A binder to the penicillinase repressor of Bacillus licheniformis faces a mixed chemical problem. The site combines helices rich in nonpolar side chains with a more polar region of acids, bases and loops. Covering nonpolar surface releases water, whereas burying a charge carries a cost unless it finds a partner.

Target sequence: MKKIPQISDAELEVMKVIWKHSSINTNEVIKELSKTSTWSPKTIQTMLLRLIKKGALNHHKEGRVFVYTPNIDESDYIEVKSHSFLNRFYNGTLNSMVLNFLENDQLSGEEINELYQILEEHKNRKKE

Starting design, a three-helix minibinder of 94 residues: SKKAKKLKKKLKKFAKIIVDKVEPILKEFGVDLEEFKFDVKIELEKYENKAEAFSDDADEEEVVELIQQFAKSLLEIIIEHIDEAEEEEEEEEQ

Here is the predicted structure of the unmutated complex.
Amino acid sequence: MKKIPQISDAELEVMKVIWKHSSINTNEVIKELSKTSTWSPKTIQTMLLRLIKKGALNHHKEGRVFVYTPNIDESDYIEVKSHSFLNRFYNGTLNSMVLNFLENDQLSGEEINELYQILEEHKNRKKE
Amino acid sequence: SKKAKKLKKKLKKFAKIIVDKVEPILKEFGVDLEEFKFDVKIELEKYENKAEAFSDDADEEEVVELIQQFAKSLLEIIIEHIDEAEEEEEEEEQ
Repeated sequence: MKKIPQISDAELEVMKVIWKHSSINTNEVIKELSKTSTWSPKTIQTMLLRLIKKGALNHHKEGRVFVYTPNIDESDYIEVKSHSFLNRFYNGTLNSMVLNFLENDQLSGEEINELYQILEEHKNRKKE
Repeated sequence: SKKAKKLKKKLKKFAKIIVDKVEPILKEFGVDLEEFKFDVKIELEKYENKAEAFSDDADEEEVVELIQQFAKSLLEIIIEHIDEAEEEEEEEEQ
């Protein structure tokens, strides 16, 4: 069984560029992401380093530049990430929080307690 | 536009409220708060850029929808960091 690291949505956009090219250097990653994002080169480099730390990405030197290659397959990542808790279980809480915030510029204590309960239930589900 | 500026302010305020309220429980769960806040910052910037495209003609439904999408993204970030912290805890107990 392969362990797939937790990748943020922003980090996923970086991985998509790398999966598309199979092997790509830092400047090319920055160039490709500049077509679809406003992220600075420093922000992109931070995400590359985090992906390496998480085990999603490898790098090596070719001459004076780092070249990145994926350590996880895109198909394996999509299969693992098919689960979404937000669309089925938590949608009502989100809607209430947003509407209350738009009305009052704050969240009620009851909404915060519901959020805490949801997070605790999520953490405890894996112990079964 | 004026609506875009107001919406960006609301996005920032919403993010701050959520981060402030969840920080204690995320700390209890062992989440790396600096990595969490970095991801929230990146997502906030993404939604601020989406808000920039709003004209003064944008209706209230579009405003609600954008903030609802942002809230959903923030909860995904929270859940992902809880899962990451749990995996690290399991490895360290060896």

All structures here are predicted, and effects on binding are computed from their interfaces rather than measured. Each design is compared with its parent, the best design so far.

The first design combines I17→V in binder helix 1 with E80→Y in helix 3. I17 rests on target F101 and L107, while E80 only grazes target Q6, I7 and S8. Affinity is expected to stay about the same, and the parent is kept. Y80 gains a backbone hydrogen bond with target Q6 and contact with K54, but the shorter V17 loses F101. A gain and a loss may cancel.

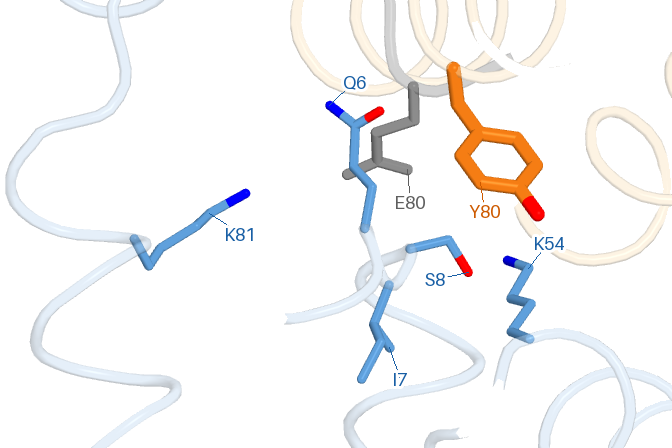
E80→Y near target Q6, S8 and K54, with the old side chain gray, the new one orange and target residues blue. In every panel, a dashed line is a polar contact in that particular model; the discussion ignores those that don't recur across predictions.

E86→L replaces a helix 3 glutamate that lies against target K126. The substitution is computed to be neutral and is not retained. Leucine touches target K123, K126 and K127, but these flexible, charged side chains probably offer it little shelter from water.

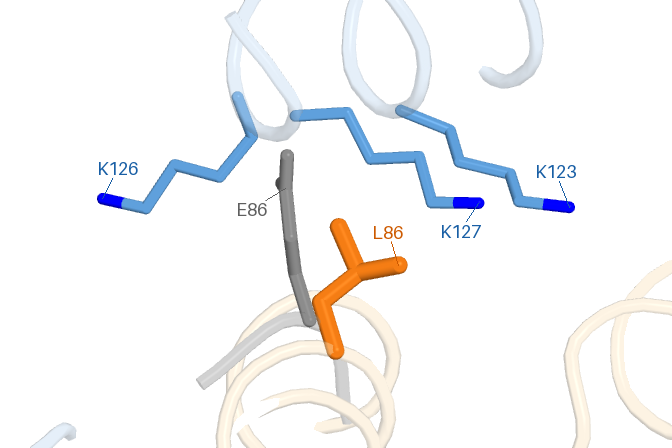
E86→L beside target K123, K126 and K127.

The next design pairs N49→Y in helix 2 with I79→L in helix 3. N49 hydrogen-bonds to target T38, and I79 contacts target H122. The pair is predicted to improve binding slightly, and this design becomes the parent. Y49 spreads across target T36, S37 and T38, while L79 keeps H122, now joined there by binder I82. The broad ring may help, though the two effects cannot be separated.

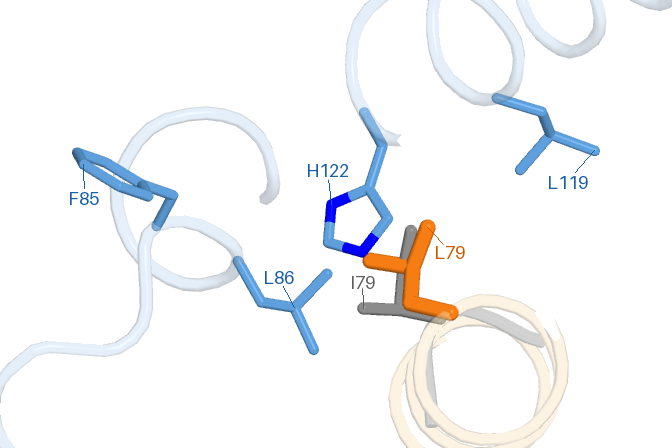
I79→L among target F85, L86, L119 and H122.

I17→Q and L75→W alter two nonpolar contacts: I17 with target F101 and L107, and L75, in helix 3, with target L94. This design is expected to be a weaker binder and is dropped. Q17 hydrogen-bonds to the target backbone at D105 and L107, and W75 adds target Y90, L115 and L119. However, binder K10 loses its salt bridge to target D105, and binder K21 its hydrogen bond to target Y116. Burying a polar amide may be costly, or the bulky tryptophan may displace its neighbors.

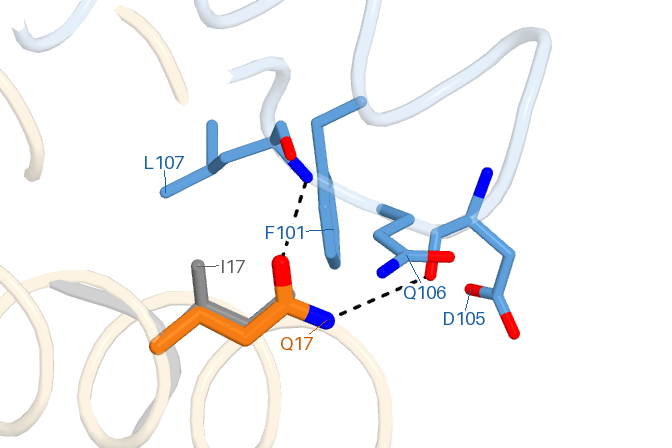
I17→Q with target F101, D105, Q106 and L107.

I25→L moves the branch point of a helix 1 side chain that meets target Y116 and E120. Predicted binding hardly changes, so isoleucine stays. Leucine touches target Y116 and L119 while binder F29 loses L119, suggesting that packing is merely redistributed.

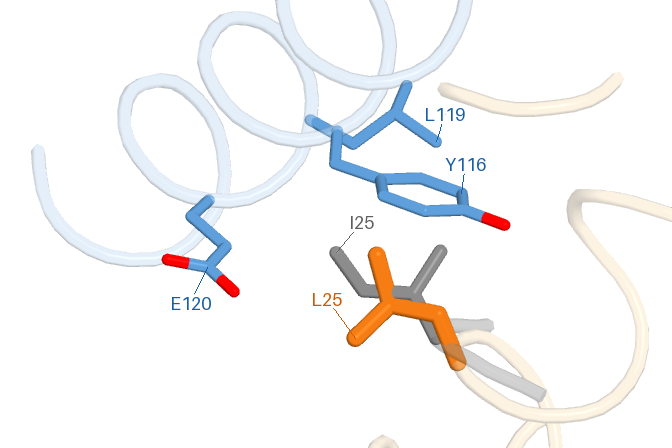
I25→L near target Y116, L119 and E120.

E45→S shortens a helix 2 residue that brushes target W39, and it comes with K72→L in helix 3, where lysine lies on target Y90. The pair is computed to be neutral, and neither is kept. S45 has no stable target contact, while L72 touches target Y90 and L94. That extra nonpolar contact apparently brings no net benefit.

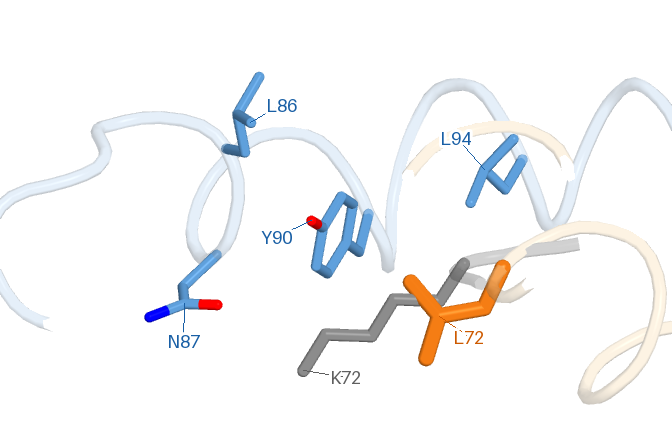
K72→L among target L86, N87, Y90 and L94.

K21→A trims a helix 1 lysine that contacts target I112 and makes a backbone hydrogen bond to target Y116. Expected affinity is essentially unchanged, and the parent stands. Alanine preserves both interactions, so the charged tip appears dispensable.

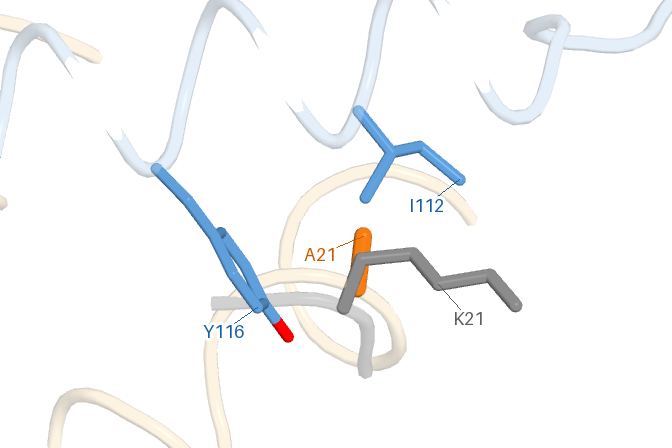
K21→A beside target I112 and Y116.

K72→F puts a ring in place of the lysine next to target Y90. The design is expected to bind about as well as the parent, which is retained. Phenylalanine meets target F85, R88 and L94. As with leucine, a more hydrophobic side chain seems to add little here.

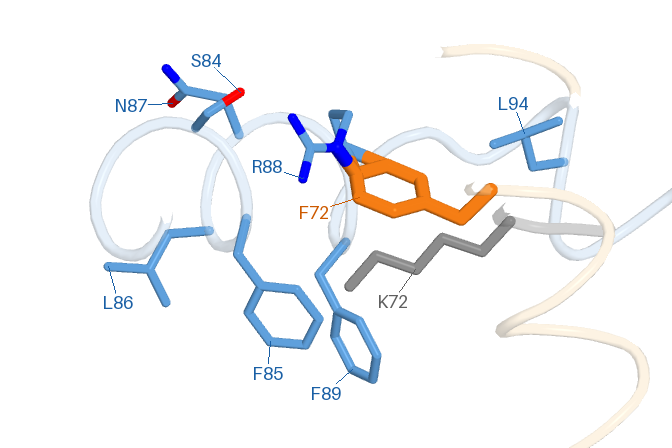
K72→F near target F85, R88 and L94.

K46→L changes a helix 2 lysine that only skims target D9, E13 and W39. It is expected to enhance affinity greatly, and this design becomes the parent. Leucine settles against all three and target A10, while binder E43 gains a hydrogen bond to target S8. Lysine might seem the natural partner for two acids, but it makes no steady salt bridge in the previous parent. Leucine probably fits better against the tryptophan ring and the carbon portions of the acids, with no charge of its own to desolvate.

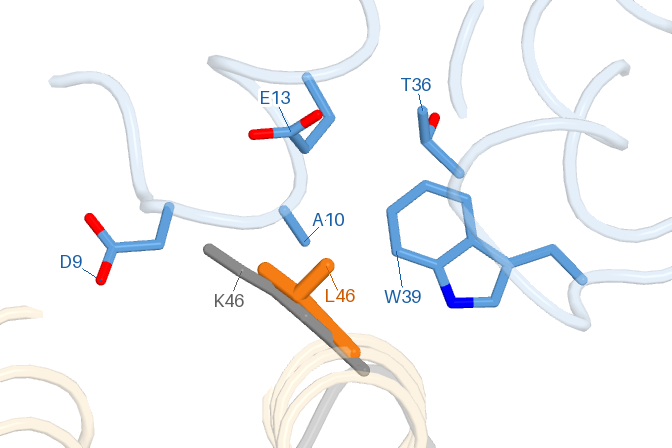
K46→L among target D9, A10, E13 and W39.

K72→E reverses a charge in helix 3, and E76→D shortens a nearby acid. In this parent, K72 hydrogen-bonds to target N87 and touches L94, while E76 forms a salt bridge with target K81 and touches L86. Predicted binding stays level, and neither substitution is carried forward. E72 keeps L94, and D76 gives up the salt bridge but takes over the bond to N87, possibly an even exchange.

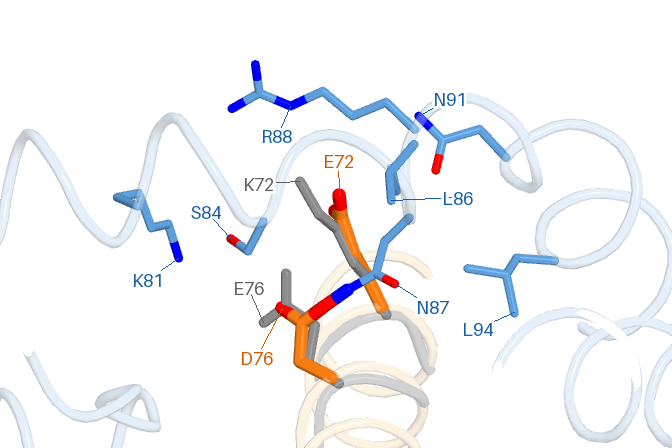
K72→E and E76→D near target K81, L86, N87 and L94.

Y47→N replaces a helix 2 tyrosine that both lies against target D9 and hydrogen-bonds to it. The substitution is predicted to impair binding severely and is rejected. Asparagine makes no lasting target contact, and a new bond from binder S73 to D9 does not make up the loss. The amide probably lacks the reach and packing surface of tyrosine.

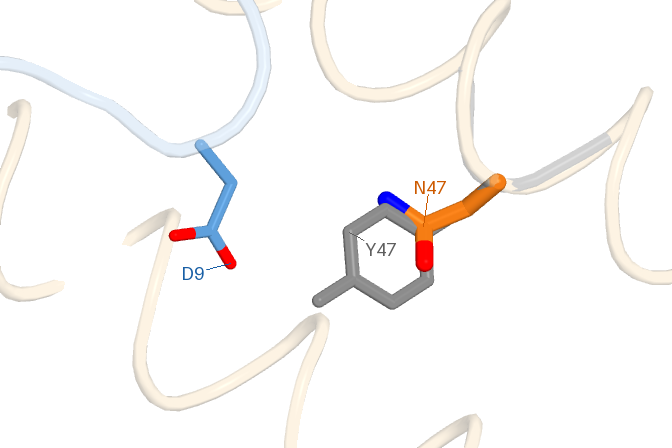
Y47→N beside target D9.

K21→A returns, now with V64→T in helix 3. K21 still meets target I112 and Y116, and V64 sits against target L102. The combination is computed to be unfavorable, so the parent remains. Both positions keep their partners, and the contacts do not explain the result. Since K21→A alone is neutral in an earlier parent, suspicion falls on threonine, which brings a hydroxyl to a nonpolar surface.

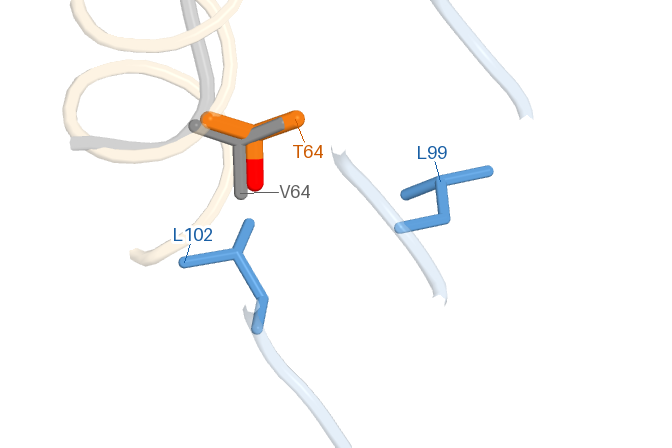
V64→T near target L99 and L102.

F29→W enlarges a helix 1 ring that contacts target L119, E120 and K123. The design is expected to be a stronger binder and becomes the parent. Tryptophan has the same partners, so the reason is not obvious, although its larger ring may cover them more fully.

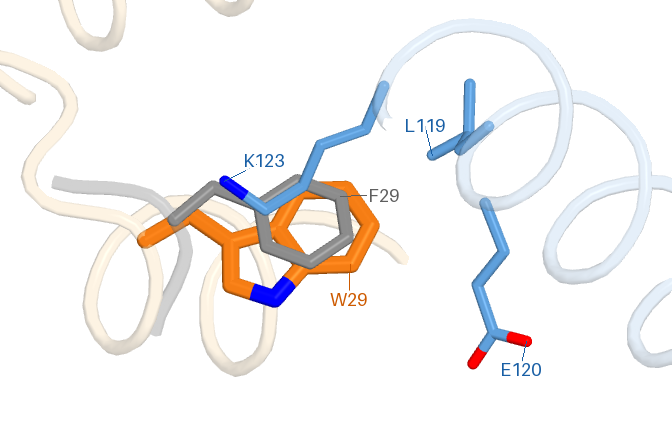
F29→W with target L119, E120 and K123.

E43→H replaces a helix 2 glutamate that hydrogen-bonds to target S8 and the backbone of D9 and A10, while sitting near the negative charge of D9. Little change in affinity is predicted, and glutamate stays. Histidine still touches D9 but loses those bonds, which may offset any relief from repulsion.

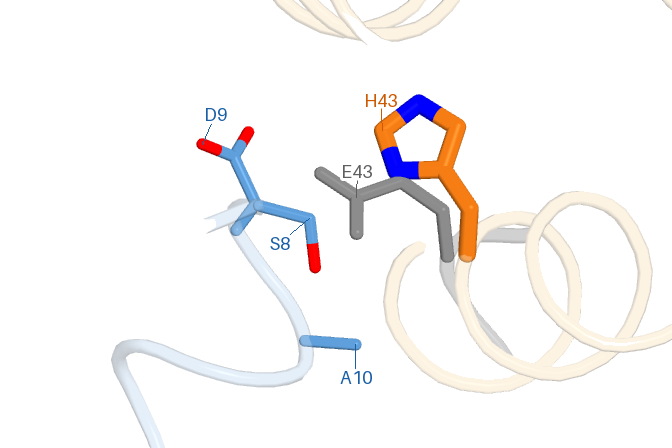
E43→H beside target S8, D9 and A10.

The best design overall carries F29→W, K46→L, N49→Y and I79→L. It is expected to be a far stronger binder than the starting design, and its interface is modelled with confidence.

Final sequence: SKKAKKLKKKLKKFAKIIVDKVEPILKEWGVDLEEFKFDVKIELELYEYKAEAFSDDADEEEVVELIQQFAKSLLEIILEHIDEAEEEEEEEEQ

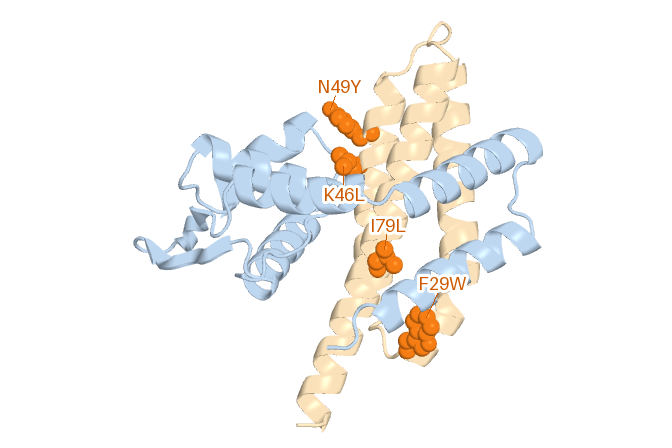
The final complex, with the target pale blue, the binder pale orange and side chains that differ from the start as orange spheres.

The predictions favor a binder whose helix 2 fits closely around target D9 and W39, with a nonpolar leucine at binder position 46 and a tyrosine at 47 that can both pack and hydrogen-bond. They also favor a large aromatic at 29 against target L119, E120 and K123 and, more modestly, binder Y49 and L79 together. Binder positions 21, 25, 43, 72 and 86 tolerate the substitutions tried without clear benefit. The main thing to avoid is shortening binder Y47. Paired substitutions also caution, less firmly, against polar side chains at binder positions 17 and 64, which face nonpolar target residues, and against extra bulk at 75.